The starting design was a 73-residue minibinder, and its target was a HIT domain-containing protein.

Target sequence: MINFELDERLAADTLPIADLPLSRVLLMNDARYPWVILVPRHASISEVFELSANDQQQLWREATQLGDAMKEALGGDKVNIAALGNVVSQLHVHVVIRRHSDATWPAPVWGNGSPKPYDLDEQAQLRDQLLALINGLDV

Starting binder: RDFDVDPDDYFSTRMTRANARRWINFLGDDVVVNYPNGSDDGDDDDEIVEVYDYTGRDADGRIRNLLEIYPDQ

Computed backbone of the complex, before any changes:
């Protein structure tokens, strides 16, 4: 895998988790939702269709399998999977666990309210859970 | 423990020193932090640093990160 530069706005808003075969997995630092971001490790990519067909399939497999595992382990009513890119053009895919009781249901999470940073104990516990889920994926 | 990294397999980013400390704290025991060129972890939270993040394995096969942190110049 070649090196790439992660957009500094993504870095500022997230915490590093692990790598999947294609993507870097980041945790959005917002405790209101279990919310990860997958950044395909390709330099200079802004749109999904700039990836090869195989990598598009791989990205979707990584997003859907991680979303499924997170929903099952952490609990939730829905998974939202989205590639937006209006502010940060670097290609990144959001995987968000939604609950009927969350702060903004049924509205999308993007641009809605203020992030609630994880505290230190929450960080350690969630990181361990997410690593276990990621290490268990067949992707 | 030995910590092997692929020197060609990393990502880089720019962030404040405060942000870098949040990443280091989050990674916990799974991170090794170096300040190349004799730099250290300064105390100006708003200073921008360049962070290079390498994934590697220690002698037990555990996945860990090596962070190299440079002043932004």
């Amino acid at each position: 895998m070649i090196n790439f530069e992660l957009d500094e706005r993504l870095a500022a808003d997230t915490l590093p988790i692990a790598d999947l075969p294609l993507s870097r997995v980041l945790l959005m630092n917002d405790a209101r939702y279990p919310w990860v971001i997958l950044v395909p490790r390709h330099a200079s990519i802004s749109e999904v269709f700039e990836l090869s067909a195989n990598d598009q399939q791989q990205l979707w497999r990584e997003a859907t399998q991680l979303g499924d595992a997170m929903k099952e382990a952490l609990g939730g009513d829905k998974v939202n999977i989205a590639a937006l890119g209006n502010v940060v053009s670097q290609l990144h895919v959001h995987v968000v666990i939604r609950r009927h009781s969350d702060a903004t249901w049924p509205a999308p999470v993007w641009g809605n309210g203020s992030p609630k940073p994880y505290d230190l104990d929450e960080q350690a516990q969630l990181r361990d859970q997410l690593l276990a889920l990621i290490n268990g994926l067949d992707v | 423990r030995d910590f092997d990294v692929d020197p060609d397999d990393y990502f880089s980013t720019r962030m404040t020193r405060a942000n870098a400390r949040r990443w280091i704290n989050f990674l916990g025991d799974d991170v090794v932090v170096n300040y190349p060129n004799g730099s250290d972890d300064g105390d100006d939270d708003d200073e921008i640093v360049e962070v290079y993040d390498y994934t590697g394995r220690d002698a037990d096969g555990r996945i860990r990160n090596l962070l190299e942190i440079y002043p932004d110049q």

Every structure and outcome here was predicted by computer, and none has been tested in the laboratory.

The binder's first strand lay along the beginning of the target chain. Binder S12 formed backbone hydrogen bonds with target F4 and L6, flanked by contacts from binder Y10, F11 and T13, while binder R14 made a salt bridge with target E8. The binder's first helix set W23, F26 and L27 against the surface around target P16. Two more salt bridges joined binder D30 to target R127 and binder D53 to target R24.

Each step made one or more swaps in the baseline, meaning the best design so far.

## Step 1: F11M, L27F, S39D and G42D

Binder F11 rested against target F4, L6 and R24, and binder L27 against target P16. The binder's loop residues S39 and G42 had no lasting contact with the target. With all four swapped, predicted binding was far weaker, and the binder could not be placed reliably. The two interface swaps were the likelier causes, though this step could not separate them.

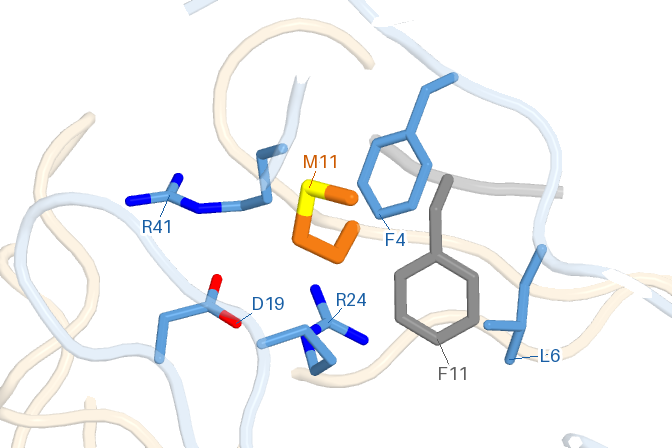
F11M is overlaid on the baseline pose, with the old side chain gray, the new one orange, and target F4, L6, D19, R24 and R41 blue. In every panel, a dashed line is a polar contact in that particular model; some don't hold up in repeat predictions, and the text doesn't count them.

## Step 2: S12F

Binder S12, in the first strand, paired its backbone with target F4 and L6. Phenylalanine here scored far below the baseline, leaving no dependable bound structure. It could in principle make the same backbone bonds, so its bulk may have kept the strands apart.

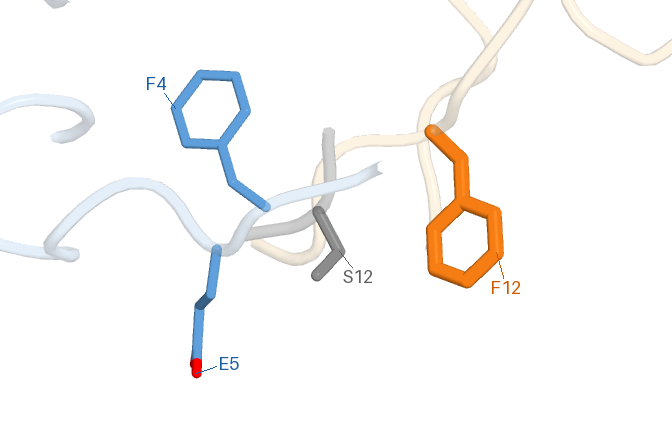
S12F is overlaid on the baseline pose beside target F4 and E5.

## Step 3: F26V

From the binder's helix, F26 reached among target L15, P16, I17, L27, Q123 and R127. The swap to valine brought a large predicted loss, and the binder's position became uncertain. A short, branched side chain probably could not fill the space the ring had occupied.

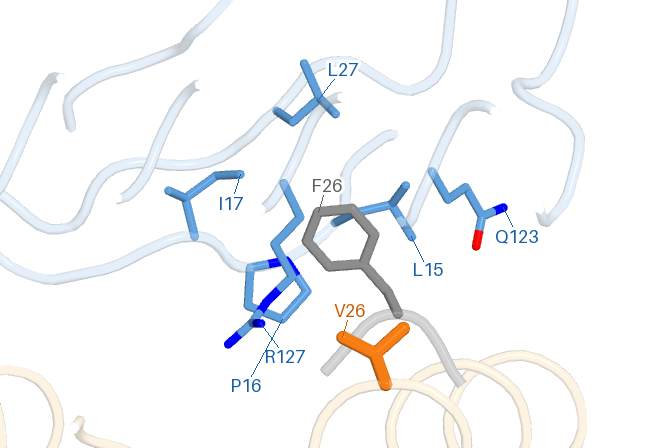
F26V is superimposed on the baseline pose among target L15, P16, I17, L27, Q123 and R127.

## Step 4: T13Y

On the binder's first strand, T13 hydrogen-bonded to the backbone of target L6 and nestled against L6 and A11. The tyrosine variant was predicted to bind far more weakly. No clear docking emerged, perhaps because a large ring could not fit where threonine had sat so close to the target backbone.

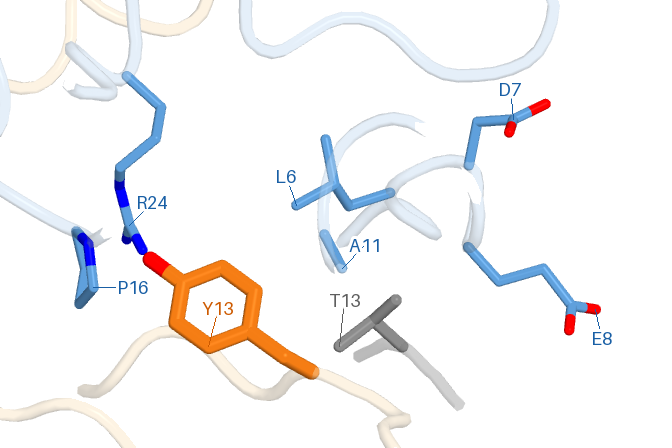
T13Y is laid onto the baseline pose near target L6, D7, E8 and A11.

## Step 5: I24V

Binder I24 belonged to the helix but made no consistent target contact. Trimming it by one carbon, to valine, made predicted binding much weaker and left the complex unresolved. The contacts did not explain this, although isoleucine may have supported the binder's own fold.

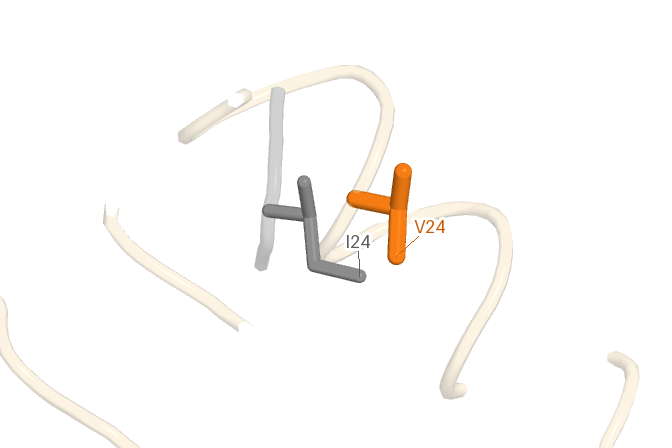
I24V is shown with no target residue near enough to draw.

## Step 6: F26L

This swap put leucine in place of binder F26, whose ring lay between the target's L15 to I17 stretch and the helix bearing Q123 and R127. The variant scored far below the baseline and had no trustworthy placement. Together with the valine result, this suggested that a nonpolar side chain was not enough, and that the ring's size or flatness mattered.

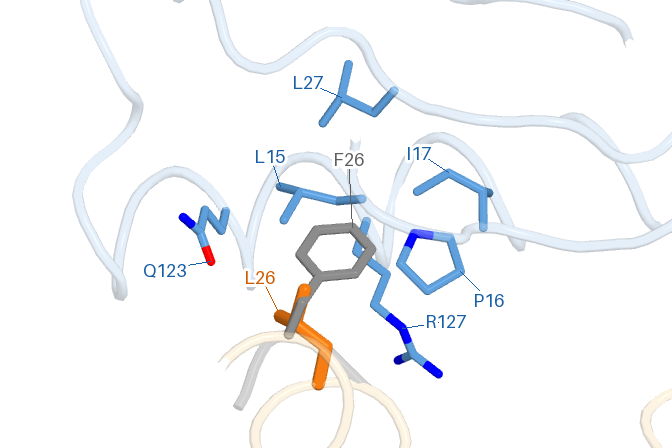
F26L appears among target L15, P16, I17, L27, Q123 and R127.

## Step 7: N19F

Binder N19, on the helix, only grazed target A11 and A12. Phenylalanine produced a large predicted loss, with no settled binding geometry. Light contact need not mean spare room, and the ring may have collided with the target's short helix.

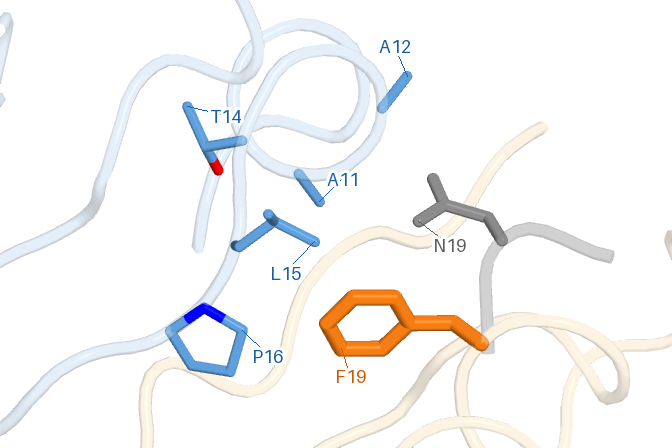
N19F is overlaid on the baseline pose near target A11, A12, T14 and L15.

## Step 8: M15L, R22S, F26I and D53P

Binder M15 brushed target A11, and binder R22 brushed target A12 and L15. Binder F26 filled its site beside target I17, while binder D53, on the third strand, paired with target R24. The combined variant was predicted to bind much more weakly, and its contacts could not be read reliably. Losing the ring was a plausible cause, as was putting proline in a strand, but no swap was isolated.

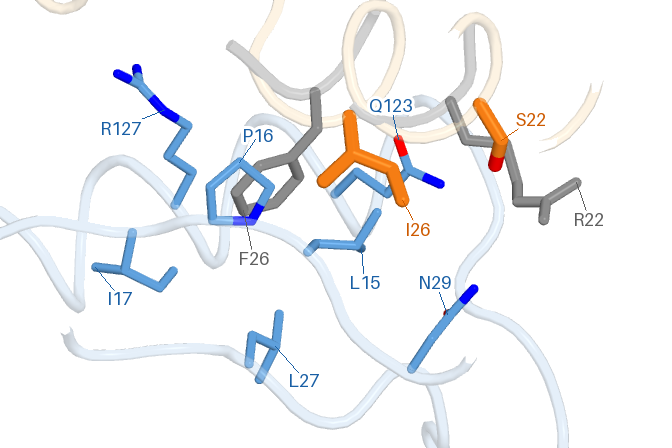
F26I and R22S are superimposed on the baseline pose, with target residues including L15, I17, N29 and R127.

## Step 9: L27Y

The binder's L27 leaned from its helix onto target P16. With tyrosine there, predicted binding was far weaker and no convincing complex formed. The space may have been too tight for an aromatic ring, which would also fit the first step, where L27F was among the swaps.

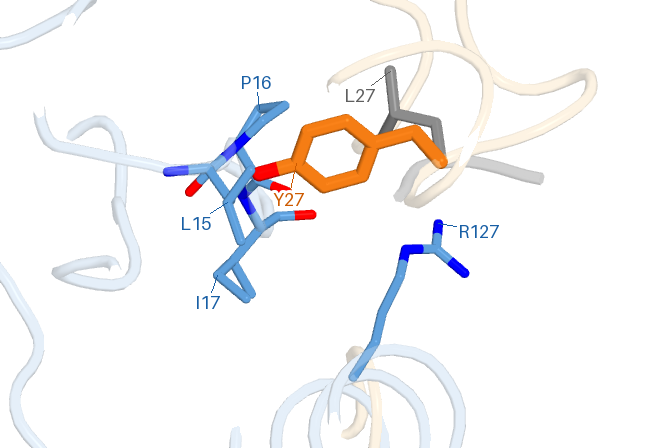
Binder L27Y is laid onto the baseline pose beside target L15, P16, I17 and R127.

## Step 10: D9P

Binder D9 sat in the loop before the first strand, in marginal contact with target R41. Proline scored far below the baseline, and the binder's placement was unclear. Because proline restricts the backbone and lacks an amide hydrogen, it may have distorted the approach to the strand pairing.

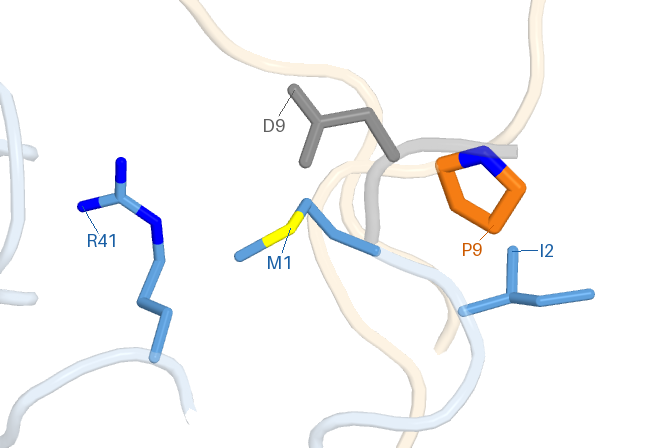
D9P is shown with target M1, I2 and R41.

## Step 11: D53G

Binder D53 formed the third strand's salt bridge with target R24. Replacing it with glycine gave a large predicted gain, and this variant became the baseline.

Glycine itself made no persistent target contact. Elsewhere, binder Y10 gained a backbone hydrogen bond with target I2, and binder F26 gained one to target R127, while binder D30 stopped nestling against R127. Removing the aspartate may have let the whole binder settle better. A salt bridge can also cost more, in stripping water from its charges, than it returns.

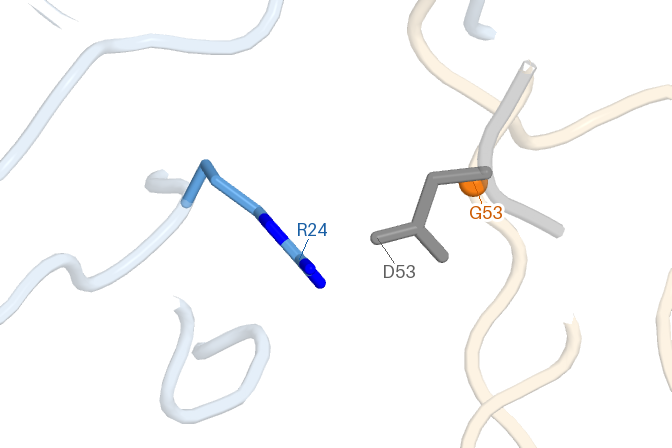
D53G is shown beside target R24.

## Step 12: F11M

With D53G carried forward, methionine alone replaced binder F11, which lay against target F4, L6 and R24. Predicted binding was far weaker than for the new baseline. Methionine still reached the same residues, so a change of partners did not explain the loss. A flexible chain may simply have covered them less well than a rigid ring.

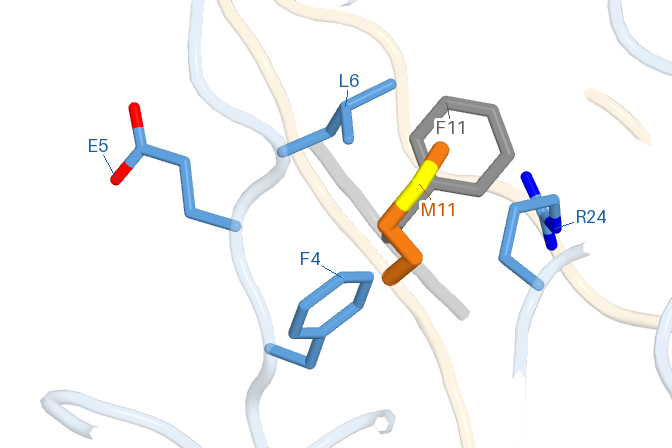
F11M appears with target F4, E5, L6 and R24.

## Step 13: D8S, N19L, F26Y and I63L

In the baseline, binder D8 touched target M1 and paired its backbone with I2, while binder N19 skimmed target A11 and A12. Binder F26 held its usual site, and binder I63, on the fourth strand, met target A18 and L131. Together the swaps caused a large predicted loss, with no reliable bound arrangement. Tyrosine's hydroxyl may have suited the largely nonpolar site poorly, but any of the others could have contributed.

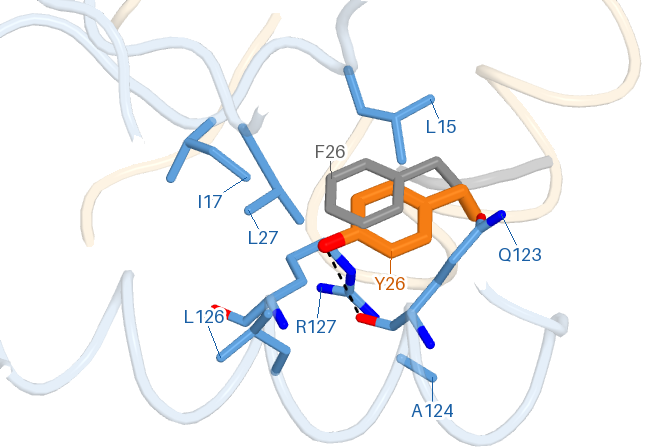
F26Y appears among target residues including L15, I17, Q123, L126 and R127.

## Step 14: D9K

Binder D9 now lay against target I2 and formed a salt bridge with target R41, though it was also near the negative charge of target D19. Lysine scored about level with the baseline and was not carried forward.

The new side chain put a positive charge near target R41. Binder D8 gained a backbone hydrogen bond to target N3, while binder Y10 lost its bond with target I2. These changes may have canceled out, and the contrast with proline suggested that backbone shape mattered more here than charge.

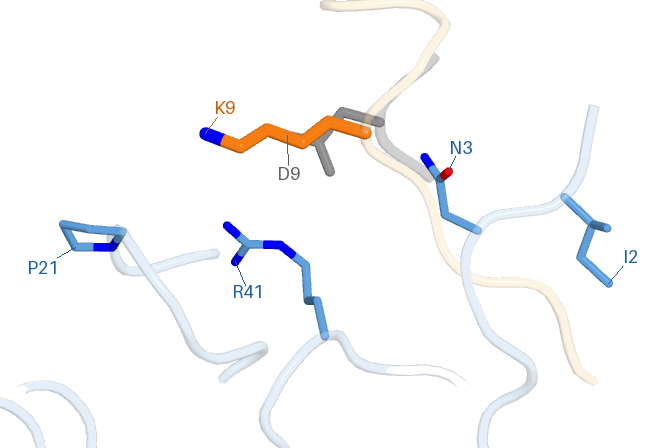
D9K is shown with target I2, N3, P21 and R41.

## Step 15: G61L

Binder G61, on the fourth strand, came just within reach of target N135. The leucine variant was predicted to bind far more weakly and found no well-defined position. The added side chain may have crowded the target's last helix, or the binder may have needed glycine's backbone freedom.

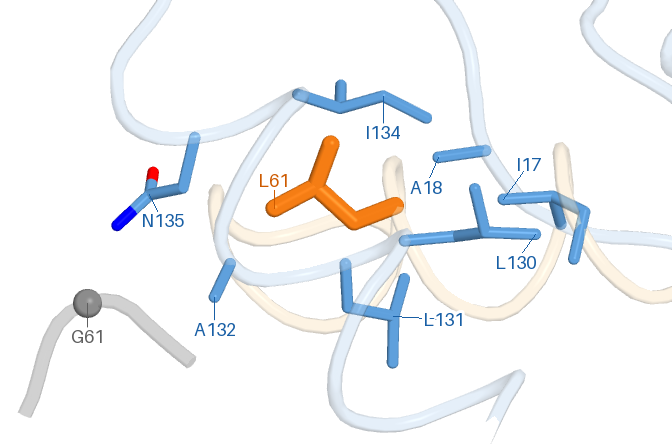
G61L is overlaid on the baseline pose near target A18, L131, I134 and N135.

## Step 16: D8E, R22H, R57M and I63K

Binder D8 met target M1 and I2, and binder R22 rested on target L15. Binder R57 hydrogen-bonded to target N135, and binder I63 lay against target A18 and L131. This set scored far below the baseline, without a dependable picture of the complex. Lysine in a nonpolar contact and the removal of a hydrogen-bond donor were both plausible causes, but neither was tested alone.

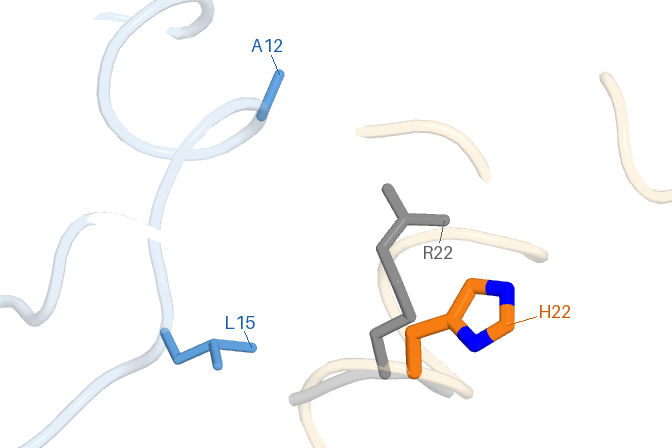
R22H is superimposed on the baseline pose beside target A12 and L15.

## Step 17: W23N

On the binder's helix, W23 covered target A11, L15 and P16 and hydrogen-bonded to the backbone of A11 and T14. Asparagine brought a large predicted loss, and the docking became uncertain. It could donate hydrogen bonds too, but probably lacked tryptophan's reach and broad nonpolar face.

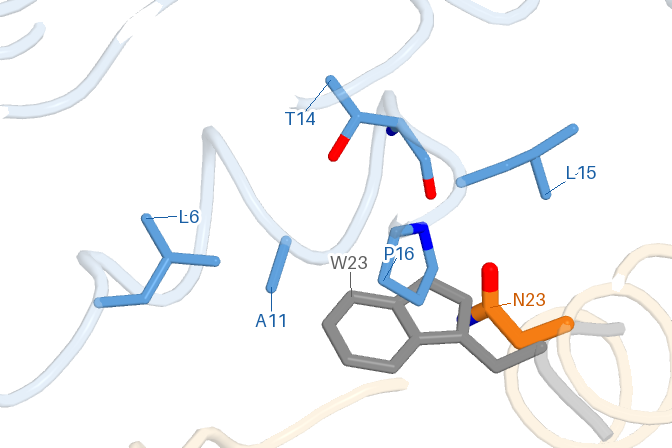
W23N is shown with target L6, A11, T14, L15 and P16.

## Step 18: F11M, S39D, T55I and N65F

Binder F11 lay against target F4, L6 and R24, while binder S39 had no regular partner on the target. On the binder's third strand, T55 hydrogen-bonded to target D19, and on its fourth, N65 lightly touched target I17 and R24. With all four swaps, predicted binding was stronger, and the variant became the baseline.

Binder I55 now pressed against target A18, D19 and R24, and binder F65 against target P16 and I17. Binder M11 kept target F4 and L6 but lost R24, and binder D39 stayed out of the interface. Binder N19 also gained a hydrogen bond to the backbone of target A12. Since F11M alone had been a large predicted loss, the added nonpolar contact from T55I and N65F was the likeliest source of the gain, though neither swap was isolated.

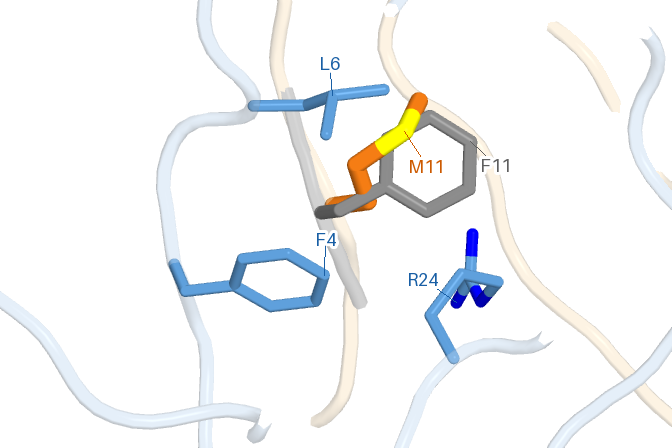
F11M is shown beside target F4, L6 and R24.

## The overall best design

The design from step 18 scored far above the start, carrying D53G along with F11M, S39D, T55I and N65F. Its interface was predicted with confidence.

Final binder: RDFDVDPDDYMSTRMTRANARRWINFLGDDVVVNYPNGDDDGDDDDEIVEVYGYIGRDADGRIRFLLEIYPDQ

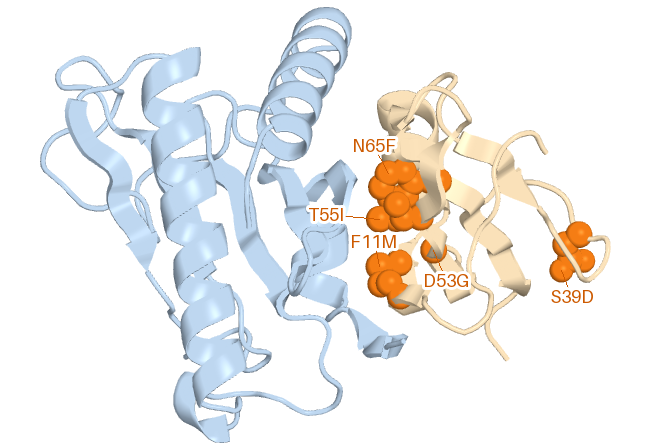
The whole final complex is shown with the target pale blue, the binder pale orange, and side chains that differ from the start as orange spheres.

## What this target wanted from a binder

The predictions favored a binder strand, at positions 10 to 13, that paired with the backbone of target I2, F4 and L6, with small side chains at binder positions 12 and 13. Phenylalanine was preferred at binder position 11 in the direct comparison, although methionine was accommodated in the final combination.

On the binder's helix, they favored tryptophan at 23 for both nonpolar cover and hydrogen bonding, phenylalanine at 26, and leucine at 27. The best design extended this contact across target P16 to A18 with nonpolar side chains at binder positions 55, 63 and 65. It kept salt bridges to target E8, R41 and R127, yet glycine at binder position 53 was favored over an aspartate paired with target R24.

The predictions argued against bulky replacements at binder positions 12, 13, 19, 27 and 61, smaller side chains at 23 and 26, and proline at 9. They also favored keeping binder I24, even though it had no lasting contact with the target.